Editing a minibinder against a serine aminopeptidase S33 domain-containing protein

The target was a serine aminopeptidase S33 domain-containing protein from the Terrabacteria group.

Target sequence: MIKFQEAVIQTHIQSDGYQTHYRLWGQSKGGDVIVLLHGGISHSAWQAPLGEGIVSKSEISFIAVDRRGSGLNLVNRGHLPSKEREIEDMVSFIRSLQGSYTRIHLAGWCFGAQVATIVASVLEAEGILSSFLMIAPGFAFQERYSDVLRLTKYAMTEVLKEFDLNPVPTHAFMPVPLQPTDFTDQVDWHDFVVKDDLRLWKVTESTYKVWSELADWSLLALSEISKLPVLAVFGSKERLVDNDCVKQMVQERVKSPVIQMETLETGHAVQFDEPEKLAEIVTSFVTSVRR

Starting binder: KKEVKEELRKFLKEAVSSIEDIDVEENYPAAKLFLKALVKKLLEELKNSPDPERNKFLMEEVRRFIVENISRLLSKEKIEAIIDEVMDEVE

This is the structural model for those sequences.
């Protein structure tokens, strides 16, 4: 059974009083920090292999943030009230790190890369970020997985229509349509995902709407990134994301003068399958783009 | 088309039989409605598609979703009842 690593757990208090938890590997001050946003149903601990790899190879610090309603953020678990709240939470957190680190790099994995794209687009003109990293970014899904998503989106729509017509007094939580084999072929990681009490098994129906709105916004936000150096990392054995489609989107929409693309022989959870190689790529990129 | 419905019923009930017995104490009415709609849509897709590889893939993905995720929100008995209800309604 894979266990969580020895990260320092800290909190950031949002403008509405919500406590956002994050996991820190490395130093609390000084040098470069990479701040990573997790995917839809995961949380900061899923990035521990990457964080450990980074600090073992470099002086770069790594922060993985639990997004509102995810991971250690137990208040209103599985609920995200609006797309604006999600972006403000992450922008507020990154701004709180100014003065603590010399350079701040923003990263995202899967859906977290979509959220991070919006955050990067908001912060680019402020000069707060030194680079932007996308790991297995979830902008487009393979055709066969898109068929599965079509079934689940249909089901979601029918539930929402039913609740509009016949409101019920109980929780409006929906199941999450992601499975352990969506992320990796490694059996030990399947066991981890199945037994992970911190991953989201269900979310509110409004959270599904917010996720859809964030996905749409992230596509527009790609075209607003024009200065930050960008790294995109893909898994060649990926069964979820359409790597060719996403590579094309990044190449066509991102206007940055530096765009680096790397592919590893991994599934969707690159940090599960090849944490050491991912850490090498990430640290090399961050070092190369220093100002 | 009737053959597709009975094939899907058998497939899904076999999947339910493999679910571990877990006490699910909370009532999730949205999950019940979600499962109903999911199974109805899957059946519609199978009836309207001639592609056996796509159909096999969709059936397997829905099976895994029921066994590995929905089983955390609905009891085994409730899932089986919903599948039977859907199949009876689509006549």
């Amino acid at each position: 059974m894979i266990k969580f690593q020895e990260a320092v757990i800290q909190t950031h208090i949002q403008s509405d009083g919500y406590q956002t938890h994050y996991r820190l590997w490395g130093q609390s001050k000084g040098g470069d920090v990479i701040v990573l946003l997790h995917g839809g149903i995961s949380h900061s601990a899923w990035q521990a292999p990457l964080g450990e790899g980074i600090v073992s190879k470099s002086e770069i610090s790594f922060i993985a943030v639990d997004r509102r309603g995810s991971g250690l953020n137990l208040v209103n678990r599985g609920h995200l009230p609006s797309k604006e709240r999600e972006i403000e939470d992450m922008v507020s957190f990154i701004r709180s790190l100014q003065g603590s680190y010399t350079r701040i790099h923003l990263a995202g994995w899967c859906f977290g890369a979509q959220v991070a794209t919006i955050v990067a687009s908001v912060l680019e003109a402020e000069g707060i970020l030194s680079s932007f990293l996308m790991i297995a970014p979830g902008f487009a899904f393979q055709e066969r997985y898109s068929d599965v998503l079509r079934l689940t989106k249909y089901a979601m729509t029918e539930v929402l229509k039913e609740f509009d017509l016949n409101p019920v007094p109980t929780h409006a939580f929906m199941p999450v349509p992601l499975q352990p084999t969506d992320f990796t072929d490694q059996v030990d990681w399947h066991d981890f995902v199945v037994k992970d009490d911190l991953r989201l098994w269900k979310v509110t129906e409004s959270t599904y709407k917010v996720w859809s709105e964030l996905a749409d916004w992230s596509l527009l936000a790609l075209s607003e990134i024009s200065k930050l150096p960008v790294l995109a990392v893909f898994g060649s054995k990926e069964r979820l994301v359409d790597n060719d489609c996403v590579k094309q989107m990044v190449q066509e929409r991102v206007k940055s003068p530096v765009i680096q693309m790397e592919t590893l022989e991994t599934g969707h959870a690159v940090q599960f399958d090849e944490p050491e190689k991912l850490a090498e790529i990430v640290t090399s990129f961050v070092t190369s783009v220093r100002r | 088309k009737k053959e597709v419905k009975e094939e899907l019923r058998k497939f899904l009930k076999e999947a339910v039989s493999s679910i571990e017995d877990i006490d699910v104490e909370e009532n999730y009415p949205a999950a019940k409605l979600f499962l109903k709609a999911l199974v109805k849509k899957l059946l519609e897709e199978l009836k309207n598609s001639p592609d056996p590889e796509r159909n096999k893939f969709l059936m397997e993905e829905v099976r895994r979703f029921i066994v590995e995720n929905i089983s955390r929100l609905l009891s085994k008995e409730k899932i089986e009842a919903i599948i039977d209800e859907v199949m009876d309604e689509v006549e």

Nothing here was measured; the structures and outcomes alike were computed predictions.

The first candidate made the binder edits E61->M/N69->R. E61 had touched target V148 near the like-charged D182, and N69 had hydrogen-bonded to the target's V176 backbone. The target was predicted to find this binder a looser partner, so the start remained the working design. M61 kept V148, while R69 bonded to the target's L178 backbone but lay near its R199. Repulsion between the arginines may have contributed.

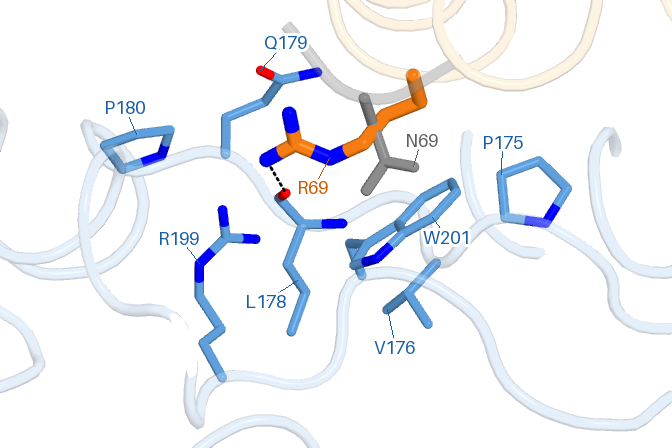
N69->R, with the old side chain gray, the new one orange, and target residues including V176, L178 and R199 blue. Each close-up shows one of several predicted models, with close polar atoms joined by dashes; only those that persist from model to model count as bonds in the text.

Next came F34->K/L58->F. F34, on binder helix 2, had nestled among target T152, A155, M156, V159 and P175, while L58, on helix 3, met target D147 and V148. Predicted affinity decreased sharply against the working design. No reliable binding arrangement emerged, so there were no new contacts to read. Burying a charge in that greasy patch was probably costly, though L58->F could share the blame.

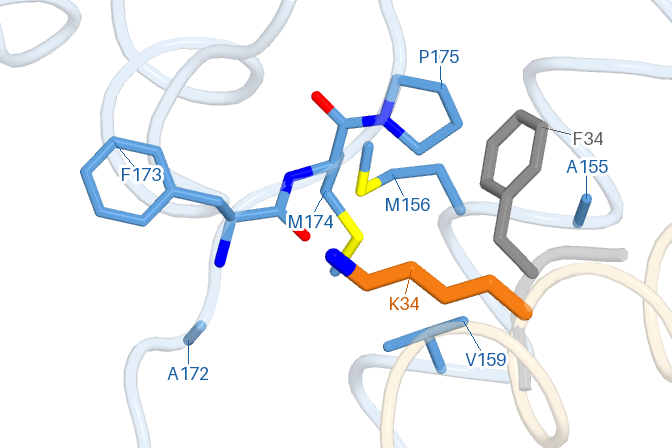
F34->K laid onto the earlier design's pose, beside target M156, V159 and P175.

L33->N/E45->Q changed two helix 2 residues: L33 had leaned against target E162, and E45 had formed a salt bridge with target R150. With these edits, modelled affinity slipped. N33 only grazed target V159 and E162, and Q45 hardly reached R150. Losing either the nonpolar surface or the charge pair could explain it.

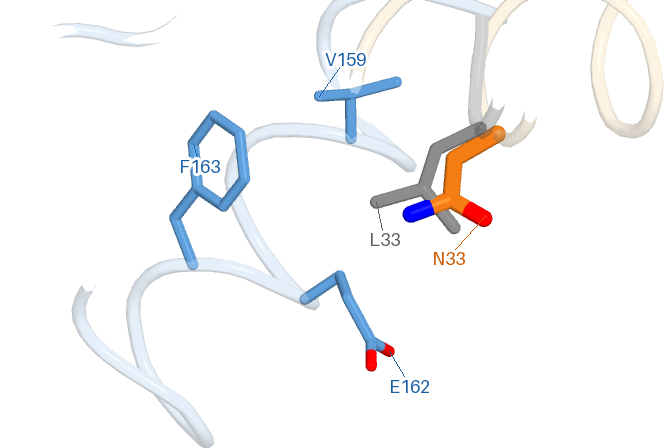
L33->N with target V159, E162 and F163.

In Y28->F/F34->M, the binder's loop residue Y28 had rested against target F173 and K202, and F34 had filled the patch around target M156. The prediction gave the target a looser partner. F28 kept only F173, and M34 met target M174 and P175 but left the helix running from T152 to V159. A flexible methionine may have spanned that gap less well than a ring.

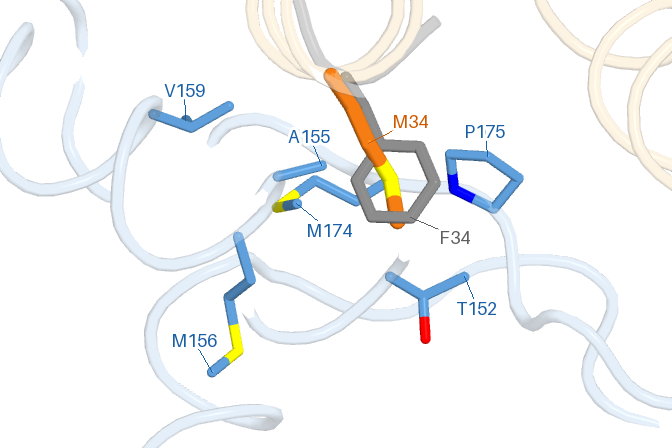
F34->M with target T152, M156, V159, M174 and P175.

I22->E/E68->Y paired a loop residue lacking steady target contact with a helix 3 glutamate that had only brushed target Q179, P180, R199 and W201. Computed affinity increased, and this became the working design. Y68 lay against target Q179, P180 and V194, with a backbone hydrogen bond to R199, and binder R72 gained a salt bridge to target D197. E22 stayed off the interface, so the ring's broader contact was the likelier cause, though it was not tested alone.

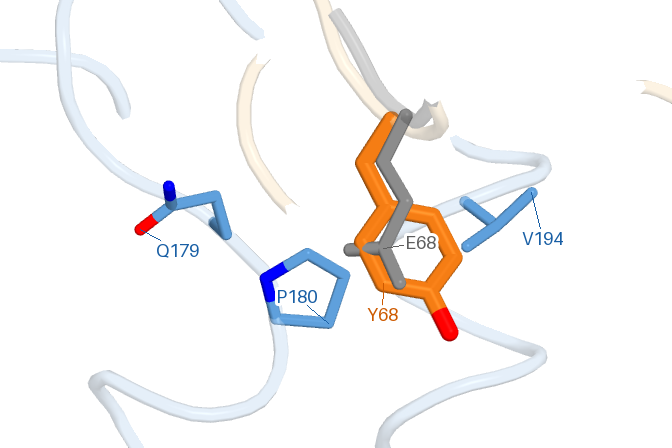
E68->Y with target Q179, P180 and V194.

K41->Y/Y68->A replaced that tyrosine along with K41, which had lain along target L151 and Y154. Predicted affinity fell steeply. Y41 met target Y154, A155 and E158, hydrogen-bonding to the last, but A68 scarcely reached the target. Losing the ring at 68 plausibly outweighed anything gained at 41.

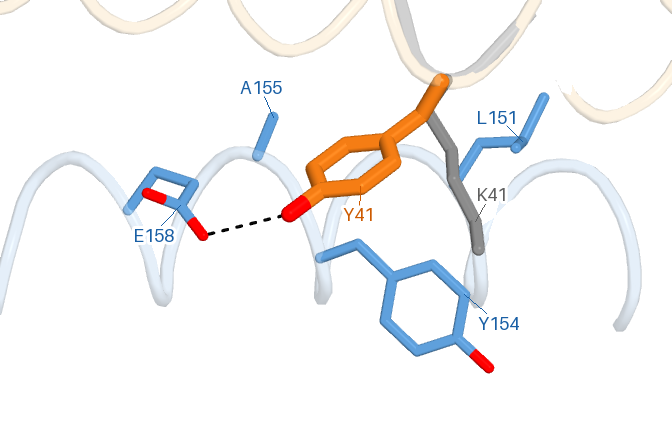
K41->Y with target L151, Y154, A155 and E158.

F57->W/N69->Y enlarged two helix 3 residues. F57 had touched target R144 and V148, and N69 had held its bond to the target's V176 backbone. The target was expected to find this a looser partner. Yet W57 added target Y145, and Y69 spread over target P175, V176, P177 and W201, bonding to the V176 and L178 backbones. Binder Y28 lost target K202, but the contacts did not otherwise explain the decline.

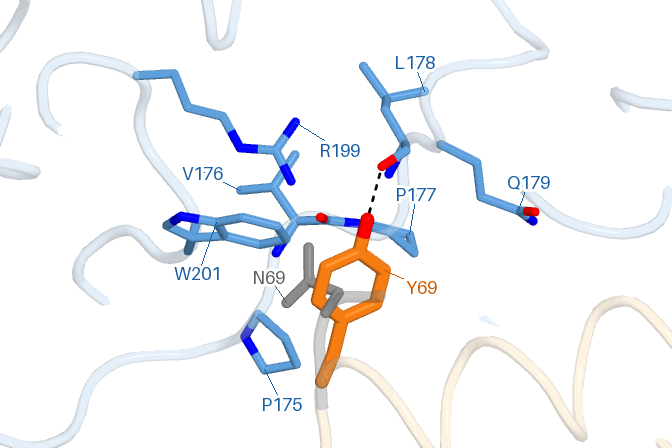
N69->Y with target P175, V176, P177, L178 and W201.

With F34->V/E45->Y, the residues replaced were the ring between target M156 and P175 and the glutamate beside target R150 and L151. Relative to the working design, modelled affinity decreased greatly. V34 retained target M156, V159 and P175 but lost T152 and A155, while Y45 traded the salt bridge for a hydrogen bond to target D147. An underfilled patch and the missing charge pair probably both mattered.

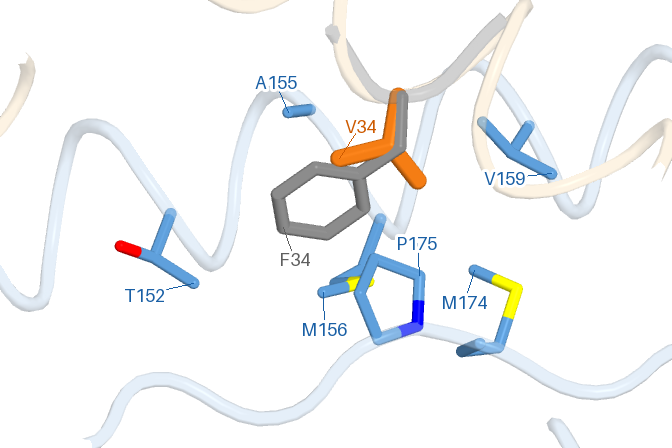
F34->V with target T152, A155, M156, V159 and P175.

E20->P/N69->S changed a loop residue with no lasting target contact and the asparagine bonded to target V176. Here predicted affinity climbed, and both edits joined the working design. S69 hydrogen-bonded to the backbone at target V176 and W201, and binder E61 gained a salt bridge to target R239. Serine may have fitted this spot better than the larger residues tried, or proline may have stiffened the binder's loop.

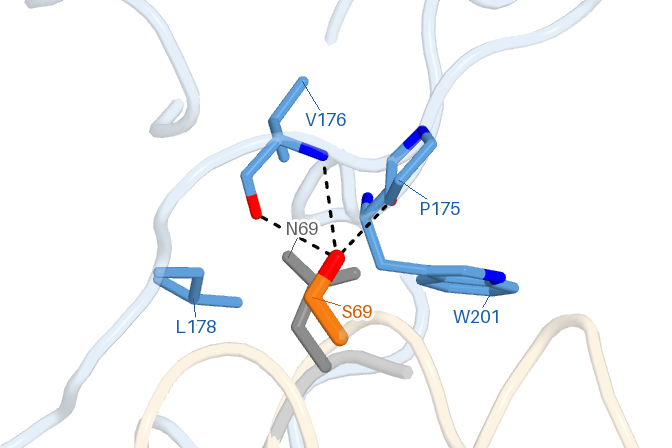
N69->S with target P175, V176, L178 and W201.

Before L33->F/F34->P, L33 had touched target E162 and F163, and F34 had reached from the target helix around M156 to M174 and P175. The computed result was a far looser partner, with no dependable placement on the target. Proline would both remove the ring and risk distorting helix 2, although the part played by F33 was unknown.

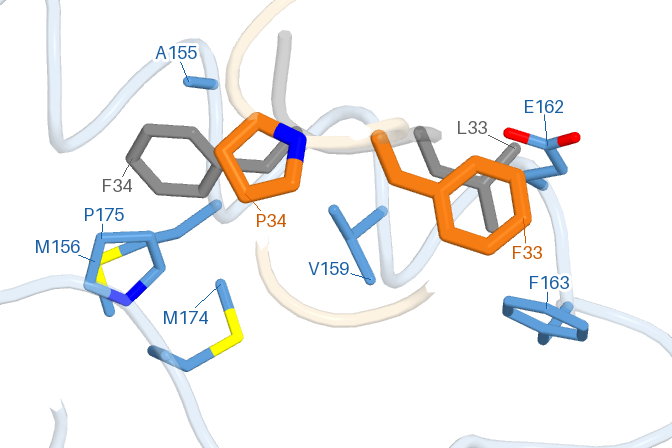
L33->F/F34->P with target M156, V159, E162, F163 and P175.

A30->F/L73->F altered a loop alanine next to target F163 and A172, and a helix 3 leucine against target P175, W201 and K202. Predicted affinity increased over the working design, which took on both edits. F30 covered target V159, E162 and F163. F73 kept W201 and K202 but left P175, which binder Y28 picked up, and binder S69 lost its bond to target V176. Extra nonpolar burial probably helped, though neither ring could be credited separately.

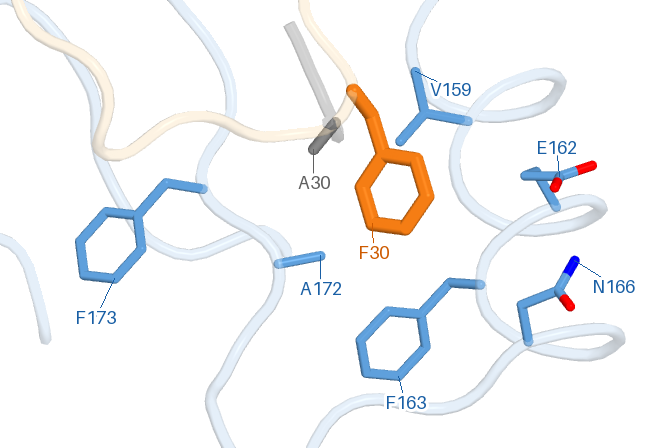
A30->F with target V159, E162, F163 and A172.

In A37->L/I70->E, A37 had sat close against target Y154, A155 and E158, and I70 had touched target P175. Modelled affinity dropped a long way. L37 exchanged Y154 for target V159, E70 made no steady contact, and binder F65 and S69 lost target V176 and W201, respectively. Leucine may have crowded the facing helices, and glutamate was probably a poor neighbor for proline's nonpolar ring.

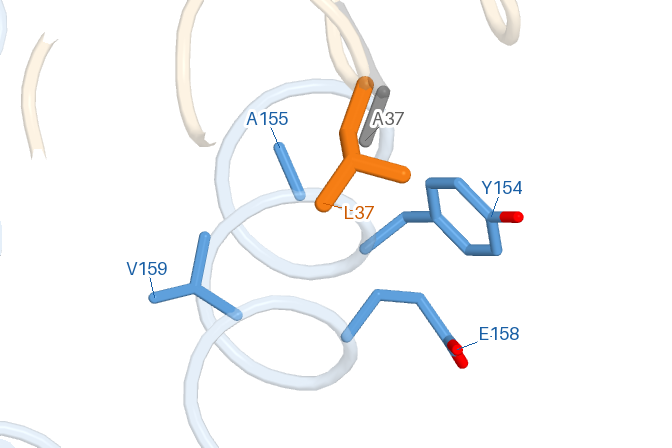
A37->L with target Y154, A155, E158 and V159.

F65->V/R72->H edited helix 3, where F65 had covered target P175, V176, P177 and Q179, and R72 had lain on target W201 while bonding to the V194 backbone. The target was predicted to find this a much looser partner. V65 reached only P177, and H72 kept W201 without the hydrogen bond. Both replacements seemed too short for their jobs.

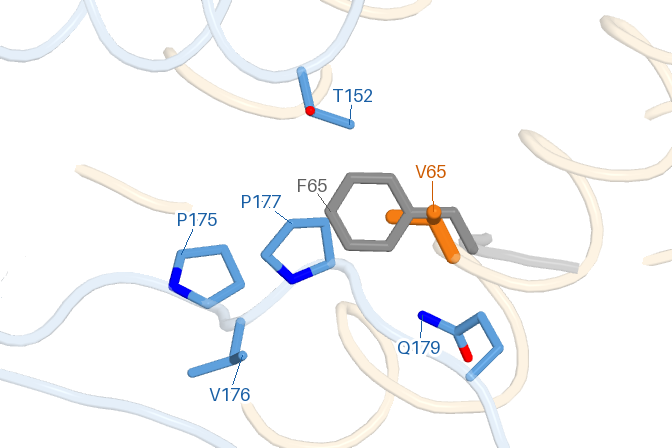
F65->V with target P175, V176, P177 and Q179.

F34->V/F73->I swapped two rings for branched side chains. F34 had contacted target A155, M156, V159, M174 and P175, and F73 had met target W201 and K202. Computed affinity decreased heavily against the working design, and the binder could not be placed reliably. This fitted a need for the ring at 34, without excluding a cost at 73.

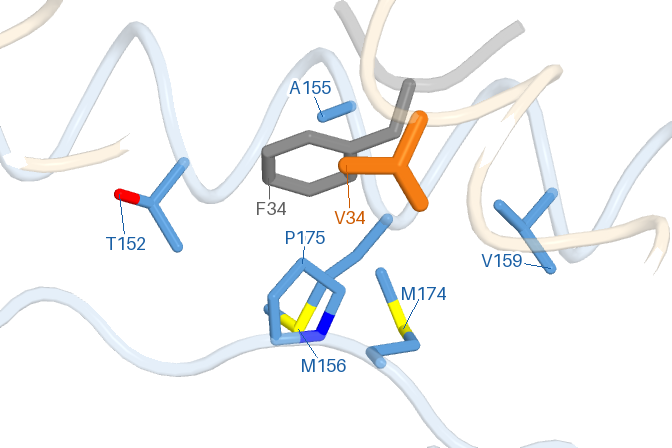
F34->V with target A155, M156, V159, M174 and P175.

The best design overall carried E20->P/I22->E/A30->F/E68->Y/N69->S/L73->F and was predicted to bind far better than the start.

Final binder: KKEVKEELRKFLKEAVSSIPDEDVEENYPFAKLFLKALVKKLLEELKNSPDPERNKFLMEEVRRFIVYSISRFLSKEKIEAIIDEVMDEVE

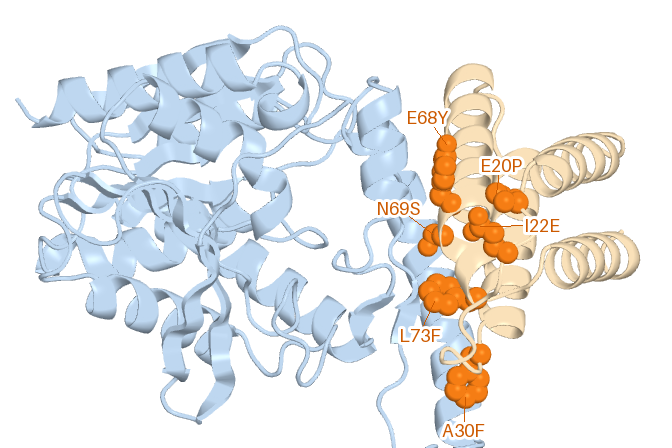
The whole final complex, with the target pale blue, the binder pale orange and the side chains that differ from the start as orange spheres.

The predictions favored aromatic coverage of the target helix around M156 and the stretch from F173 to P180. Binder F34 bridged the two, and every candidate replacing it fared worse, though always alongside a second edit. Binder F65 and Y68 followed the proline-rich stretch, F30 covered target V159 and F163, and F73 met target W201. Around these rings, the favored binder had a small residue at 37, serine at 69, nonpolar side chains at 33 and 70, and an arginine at 72 long enough to reach the target's V194 backbone.

The predictions disfavored candidates that put charge at 34 or 70, shrank the rings at 34, 65 or 68, or added bulk at 37 or 69, even when the larger side chain made new contacts.